# Editing a minibinder against Fructilactobacillus lactate dehydrogenase

The target was lactate dehydrogenase from Fructilactobacillus.

Target sequence: MAENIREPLMQFRMAINDIISRGFNGKIMIDCPHDEIFVYFAAYFSGLDVKKIIGLGTLPQEIILREALVRKFNVSGDDINVNTLGLNTHNLVAWSRVYIGPSTLLSYIADDSENYDDKIINNFSEQIGNHKIVSNSVIQSKAVMRLLTCVYGENSLICSVTSLKKENDKLSLSLGPKLVNQFGIFRSINLQLADNEQEELTHDAEWSMDIIENIKKGNKNGKKN

Starting minibinder sequence: MDENIEKADVVIVMPRGEFREFQRENAGMDDDEFTAYFNRYLRLLVKERKDAGYNTRIVVVRR

A model of the two together, with the target as the first chain:
């Protein structure tokens, strides 16, 4: 994994430095695989307020899942409440918190005698897991548009964008739902997860920070970590 | 560099170092063709925002 990011990260550093050196003081939106790493280093390289640095995170996969739920249940996307979580290369879904109108997805599955809940959930998980960030420009552009309406003050959105928090000058990865509005990453939203979901999310955060710290220590030649 | 970046309200940065996944389909990859497709789509989005008074820029970061 680190070798797949090494070259892009060096080129990314140069682009961020160039942007900042010109006096840019707006918001940076990051659209790439493993954006948890690039979001971290955007803050690390730039010194911008962390709320101004927004990775698309799992919002593209959330759009895919919402569209799949629209097709499955024949309802408007506005009637669906769903959150994807985790890393854009390792999506998690809070399945117990997925709603179709006033009722949970799980209650609909329980009432459908012809469909077993594992099969339906596995099919949805496969659809979002097959998303290829680099080559699926339509889905990525939908995510960008939704975030742009928020940062320009036309809307607000609760979604799992990739973000950071800074405490006592220490940067750390902040996974989980965020309220996004005209101020950028406005606040974290607490979402109650099943124990196994929380364990996976914690593991993803720790694993990502380990990679980031390894890059910081081994960045002697840039490309090698 | 271009003065347009420093005037932007939002810069969308797109690192593109994972081309191995579609190297077969983009052998000798025409980065300019792929970038032009993506920029054209996002350029229409950016133009819509500019007509509403917002300034958005896109930076594609190549290998």
């Amino acid at each position: 994994m680190a070798e797949n990011i090494r070259e892009p990260l060096m080129q990314f550093r140069m682009a961020i430095n160039d942007i900042i050196s010109r006096g840019f003081n707006g918001k940076i939106m990051i659209d790439c695989p493993h954006d948890e790493i690039f979001v971290y280093f955007a803050a690390y390289f730039s010194g911008l307020d962390v709320k101004k640095i927004i990775g698309l995170g799992t919002l593209p996969q959330e759009i895919i899942l919402r569209e799949a739920l629209v097709r499955k249940f024949n309802v408007s996307g506005d009637d669906i409440n769903v959150n994807t979580l985790g890393l854009n290369t390792h999506n998690l879904v809070a399945w117990s918190r997925v709603y179709i109108g006033p009722s949970t997805l799980l209650s609909y599955i329980a009432d459908d005698s012809e469909n077993y809940d594992d099969k339906i959930i596995n099919n949805f998980s496969e659809q979002i897991g097959n998303h290829k960030i680099v080559s699926n420009s339509v889905i990525q552009s939908k995510a960008v548009m939704r975030l742009l309406t928020c940062v320009y003050g036309e809307n607000s959105l609760i979604c799992s964008v990739t973000s950071l928090k800074k405490e006592n000058d220490k940067l750390s990865l902040s996974l989980g739902p965020k309220l996004v509005n005209q101020f950028g990453i406005f606040r974290s939203i607490n979402l109650q997860l099943a124990d196994n979901e929380q364990e996976e999310l914690t593991h993803d955060a720790e694993w990502s920070m380990d990679i980031i710290e390894n890059i910081k220590k081994g960045n002697k030649n840039g490309k090698k970590n | 560099m271009d003065e347009n970046i420093e005037k932007a309200d939002v810069v969308i940065v797109m690192p593109r170092g994972e081309f191995r996944e579609f190297q077969r389909e983009n052998a000798g990859m025409d980065d300019d063709e792929f970038t032009a497709y993506f920029n054209r789509y996002l350029r229409l989005l950016v133009k819509e925002r500019k007509d509403a008074g917002y300034n958005t820029r896109i930076v594609v970061v190549r290998r």

All structures and binding outcomes described here were computed, and none was measured.

## Mutant 1: D31E

D31E, in the binder's second helix, was predicted to boost binding greatly. The edit kept the negative charge and added one methylene, and neither side chain made a lasting contact with the target.

The binder did settle differently. Its F22 now packed against target H34, its A27 met target P33, and its Y37 hydrogen-bonded to the target's own D31, while the backbone of binder D2 lost a hydrogen bond to target R22. The benefit probably came through this repositioning, though the contacts did not show why glutamate caused it. This mutant became the parent sequence.

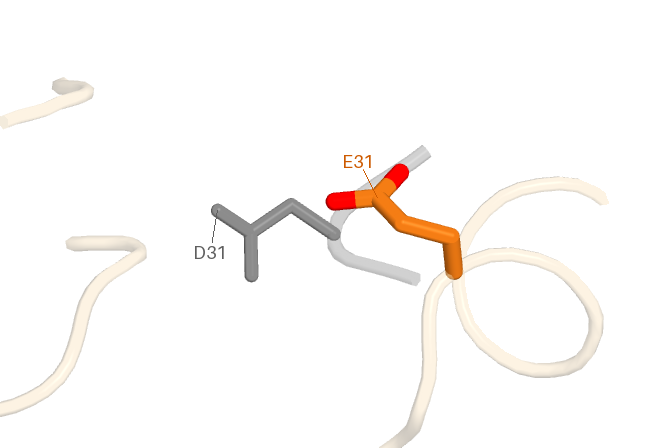
D31E, with the old binder laid onto the new pose, the old side chain gray and the new one orange; target residues, blue in close-ups, were too distant to draw here. The close-ups each come from a single predicted structure, whose polar contacts are dashed; some don't hold up in repeat predictions, and the text doesn't count them.

## Mutant 2: V11A

Predicted binding diminished with V11A, in the binder's first strand. Like valine, alanine touched target F24 and formed backbone hydrogen bonds with target K27 and M29. The pose moved, however, and neighboring binder I12 traded target M29 for V144.

Valine favors strands more than alanine does and buries more nonpolar surface, so it may have supported this strand pairing better. The parent sequence kept V11.

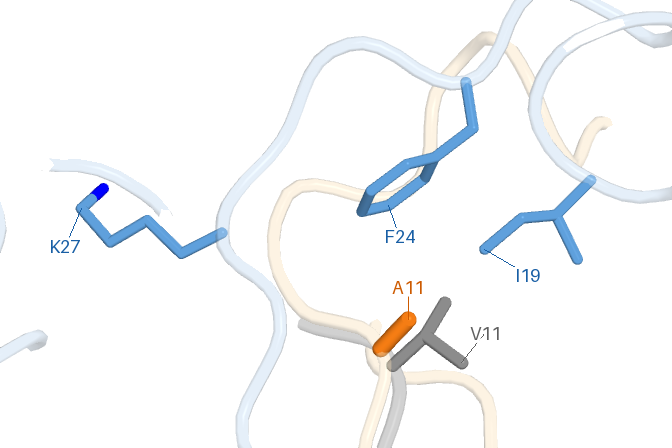
V11A beside target I19, F24 and K27.

## Mutant 3: I5S

The edit I5S, in the binder's N-terminal loop, was predicted to diminish binding sharply. Isoleucine had rested against target I19, R22 and F24, a largely nonpolar patch that a small, polar serine would be expected to cover poorly. That explanation remained tentative, because the mutant could not be placed reliably on the target. The edit was dropped.

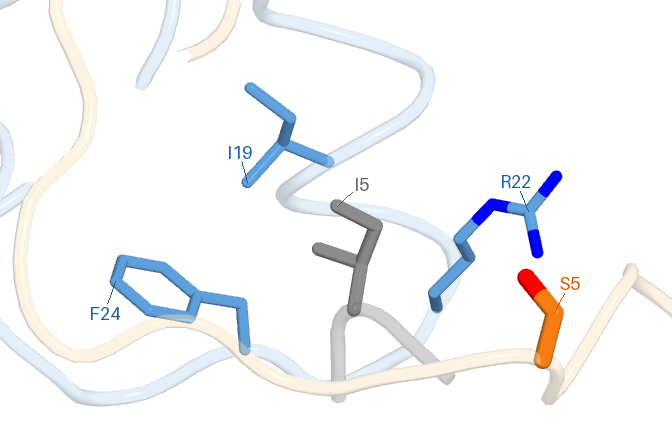
I5S laid onto the earlier design's pose, with target I19, R22 and F24.

## Mutant 4: E3F

With E3F, in the same loop, modelled binding diminished. Glutamate had only grazed target R22, and phenylalanine did no more. As the pose shifted, binder I12 gained target V144 and L148, but binder V10 lost L148 and binder P15 lost target F12 and C32.

The edit removed a negative charge near an arginine and gave the new ring little to bury itself against, which may have been the cost. The parent sequence was unchanged.

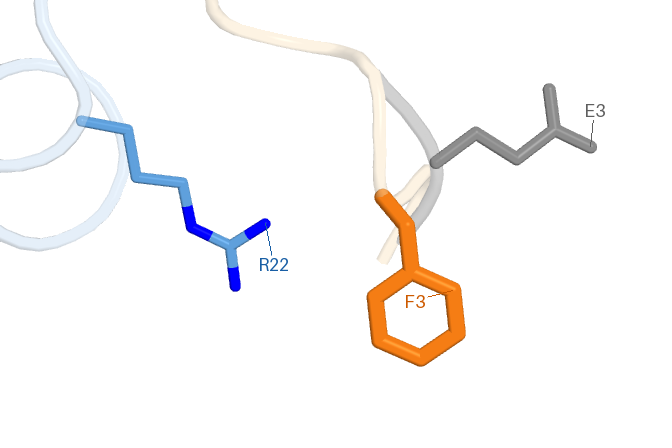
E3F near target R22.

## Mutant 5: F19W

F19W, in the binder's first helix, was predicted to diminish binding substantially. Phenylalanine had packed against target P8 and F38, whereas tryptophan only brushed target P33. The binder's second helix picked up contacts with target S137, S141 and V144, but the three contacts that had arrived with D31E disappeared.

The larger ring apparently did not fit as phenylalanine had in this parent's pose, and the edit was not kept.

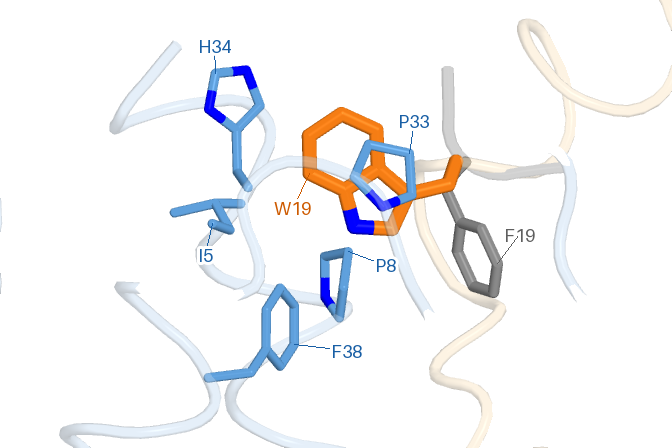
F19W with target I5, P8, P33, H34 and F38, the old binder laid onto the new pose.

## Mutant 6: E18N+G28R

Together, E18N in the first helix and G28R in the following loop were predicted to diminish binding greatly. Asparagine packed against target P8, which glutamate had hardly reached. Glycine had lain just within reach of target P33 and V134, while arginine found no stable partner. Binder F22, A27 and Y37 again lost their respective contacts with target H34, P33 and D31.

Glycine allows backbone angles that arginine resists, so the loop may have been strained, but neither edit was tested alone. Both were discarded.

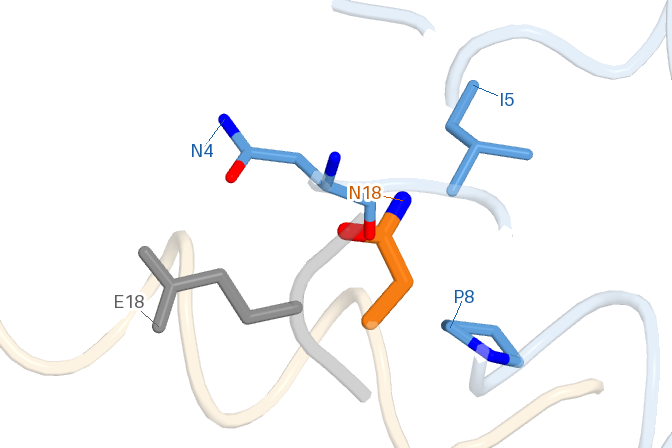
E18N beside target N4, I5 and P8.

## Mutant 7: A8Y

Expected binding diminished steeply with A8Y, just ahead of the binder's first strand. Alanine had sat against target F24, yet the much larger tyrosine scarcely touched it. The binder shifted, with its M1 leaving target A15, its E6 leaving target R22 and its F22 leaving target H34.

There seemed to be room for a methyl group here but not for a ring. The parent sequence retained A8.

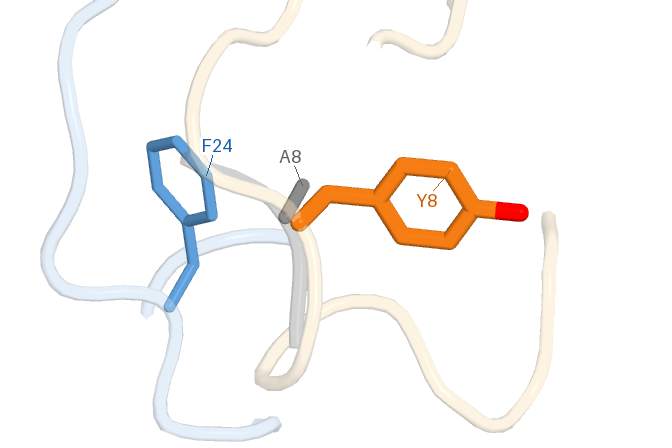
A8Y next to target F24.

## Mutant 8: F19G

Removing a first-helix side chain with F19G was predicted to diminish binding severely. The packing against target P8 and F38 vanished, leaving only a glancing contact with target S135. Binder N26 and F34 moved onto target V138, while binder V10, F22 and A27 lost contacts.

Glycine offers no side chain to bury and tends to destabilize helices, and either could have mattered. In this parent, phenylalanine outperformed both a larger and a smaller residue, and it stayed.

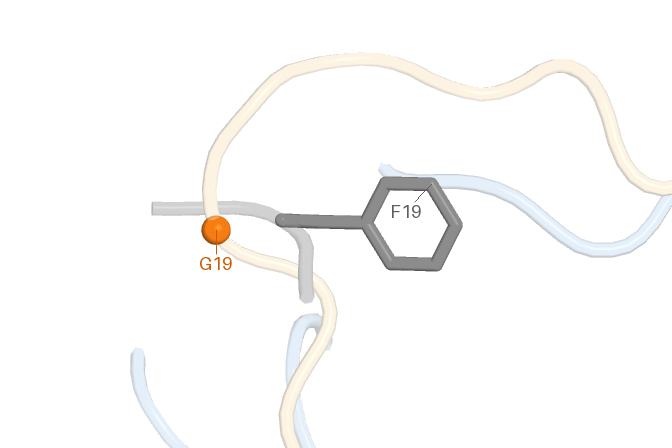
F19G, with the old binder laid onto the new pose and no target residue near enough to draw.

## Mutant 9: E3Y+N55H

The loop edits E3Y+N55H were predicted to diminish binding by a wide margin. Tyrosine lost even the faint contact that binder E3 had made with target R22. At binder position 55, histidine preserved the hydrogen bond to target Y152, which ran through the binder's backbone. Elsewhere, binder M1 came off target A15 and I19, and binder P15 came off target F12.

As with E3F, an aromatic residue at position 3 found nothing substantial to pack against, although N55H could have shared the blame. Neither edit was carried forward.

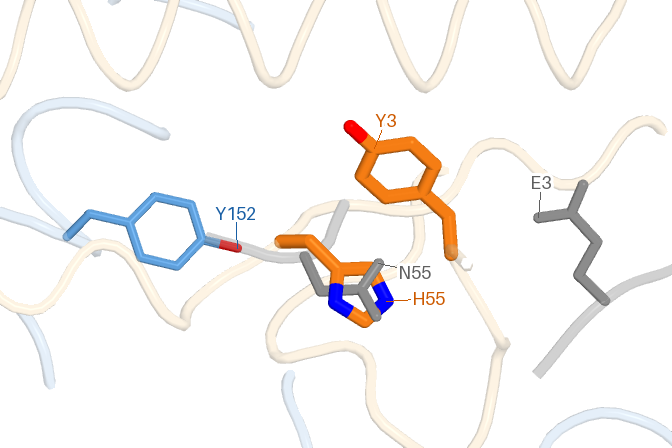
E3Y+N55H, with target Y152.

## Mutant 10: M1H

M1H, at the binder's N-terminus, was predicted to leave binding about the same. Methionine had lain across target A15, D18 and I19, while histidine only skimmed target R22. The backbone of binder D2 regained its hydrogen bond to R22, and binder A8 and A27 lost their packing against target F24 and P33.

Either the terminal methionine contributed little or the recovered bond offset its loss. The parent sequence kept M1.

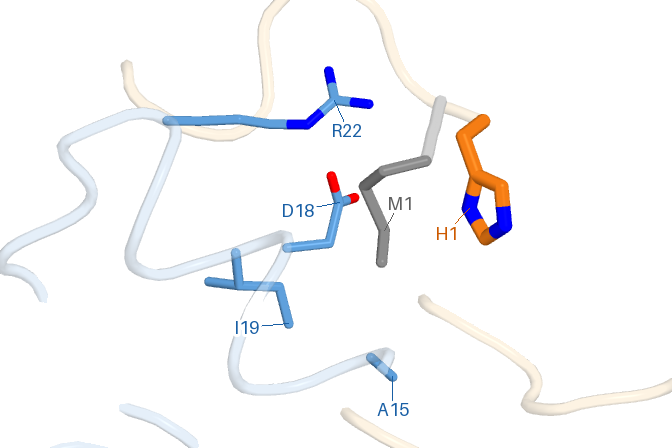
M1H with target A15, D18, I19 and R22.

## Mutant 11: N26Y

In the first helix, N26Y was predicted to diminish binding strongly. Asparagine had made only marginal contact with target K132. Tyrosine reached target I64 and I139, and its backbone hydrogen-bonded to target K142.

Those new contacts came with a shifted pose, in which binder A27 lost target P33 and binder Y37 lost target D31 and S137. The ring may have found its partners at the expense of the wider interface. The edit was set aside.

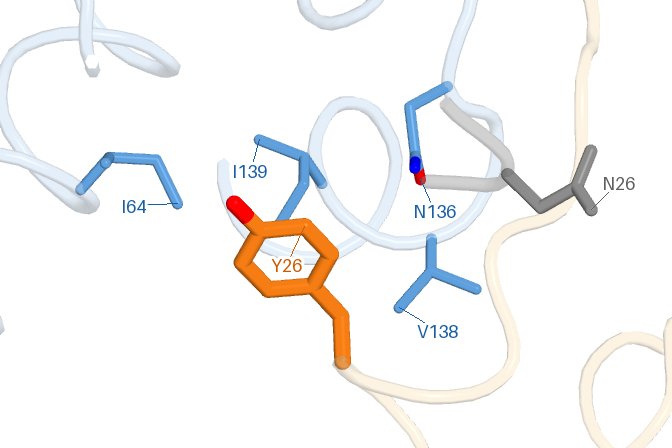
N26Y with target I64, N136, V138 and I139, the old binder laid onto the new pose.

## Mutant 12: R49F

In the second helix, R49F was predicted to boost binding. Arginine had packed against target L148 and Y152 and formed a salt bridge with target E154. Phenylalanine instead lay against target M145 and L148, a nonpolar helix face that plausibly suited a ring better than a charged group.

The pose changed too. Binder R16 gained a salt bridge with target D31 and a hydrogen bond to its backbone, and binder F19 reached target P33, while binder I5 and A8 gave up some packing. This mutant, carrying D31E+R49F, became the parent sequence.

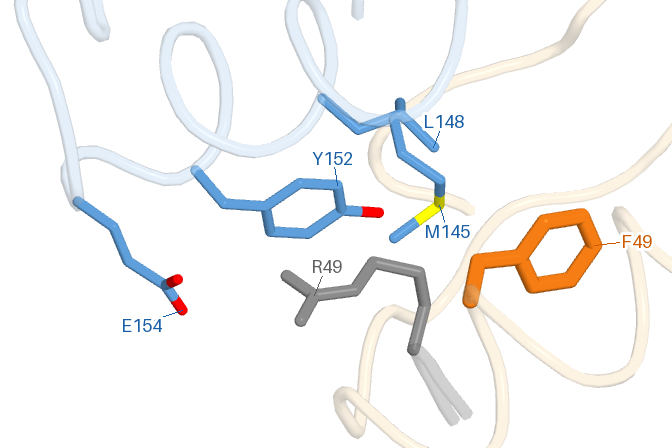
R49F among target M145, L148, Y152 and E154.

## Mutant 13: F19W

Repeated on the new parent sequence, F19W left predicted binding essentially unchanged. Binder F19 now touched target I5, P33, H34 and F38. Tryptophan kept all of these, added target N4 and P8, and hydrogen-bonded to the backbone of target P33.

The edit that had been so costly before R49F was now tolerated, presumably because the altered pose made room for it. Its extra contacts brought no clear advantage, so F19 remained.

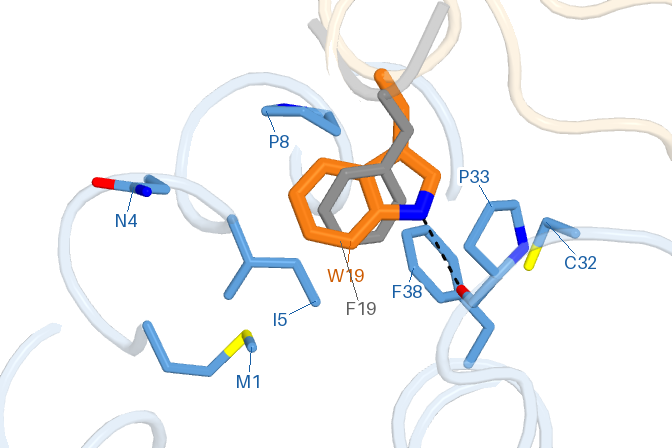
F19W with target M1, N4, I5, P8, C32, P33 and F38.

## Mutant 14: V10A+F49L

Combining V10A in the first strand with F49L in the second helix was predicted to make little difference to binding. Valine had touched target L148, V151 and Y152, whereas alanine touched target K27. Leucine held on to target M145 but not L148. Binder R16 lost its bonds to target D31, while binder D9 gained a hydrogen bond to target Y152 and binder I5 returned to target R22.

The contacts did not readily explain why those losses cost so little, though leucine did keep position 49 nonpolar. The parent sequence stayed as it was.

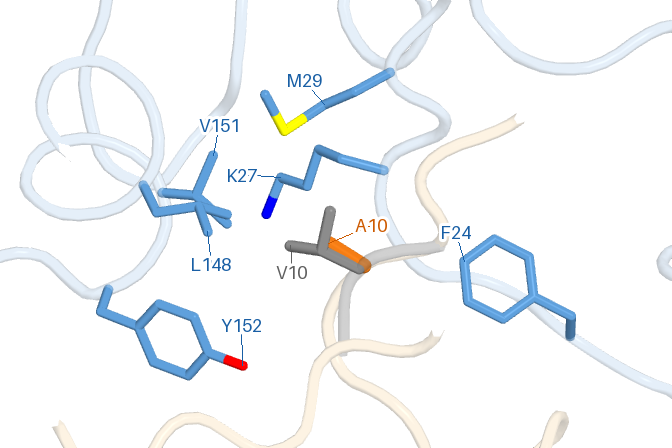
V10A with target F24, K27, M29, L148, V151 and Y152.

## Mutant 15: E18M+R63G

E18M in the first helix, paired with R63G at the C-terminus, was predicted to boost binding. Glutamate had only skirted target N4 and P8, but methionine nestled among target I5, P8, P33, H34 and F38. Glycine gave up the arginine's contact with target Q11. Binder F19 gained target D31 and C32, and binder F22 gained target N130, while binder R16 lost its bonds to D31.

A flexible, nonpolar side chain filling a mostly hydrophobic pocket was a plausible explanation, but the two edits' contributions could not be separated. Both were kept.

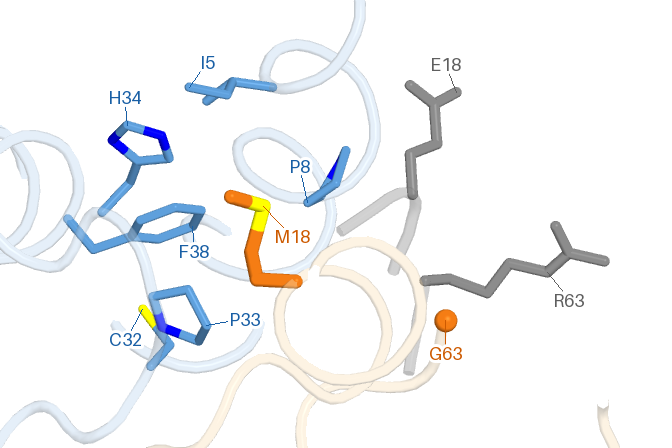
E18M+R63G with target I5, P8, C32, P33, H34 and F38, the old binder laid onto the new pose.

## The resulting design: E18M+D31E+R49F+R63G

The best design overall carried E18M+D31E+R49F+R63G. It was predicted to bind far better than the starting minibinder, and its interface was modelled with confidence.

Final sequence: MDENIEKADVVIVMPRGMFREFQRENAGMDEDEFTAYFNRYLRLLVKEFKDAGYNTRIVVVRG

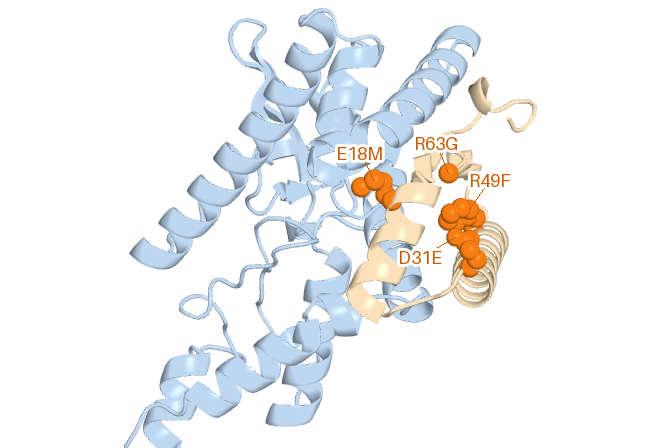
The final complex, with the target pale blue, the binder pale orange and the side chains that differed from the start as orange spheres.

## What the predictions favored

The predictions favored a binder strand whose D9, V11 and V13 paired backbone to backbone with target K27, M29 and D31. Valine did better than alanine at binder position 11.

In the binder's first helix, they favored nonpolar side chains: M18 in the pocket around target P8 and F38, F19 against target C32 and P33, and F22 against target P33 and V134. Methionine's benefit was seen only alongside R63G, and tolerance for tryptophan at position 19 depended on the parent.

In the second helix, they favored glutamate at binder position 31, despite its lack of direct contact, and a hydrophobic residue at 49 facing target M145 and L148, even at the price of a salt bridge. Binder Y37, Y41 and Y54 added packing and hydrogen bonds to target Q140, D31 and E154 respectively, though they were never varied.

The predictions disfavored aromatic residues at binder positions 3, 8 and 26, serine at 5, glycine at 19 and the pair E18N+G28R, all tested before R49F. Added bulk was best avoided where it found nothing to cover or appeared to pull the binder off its other contacts.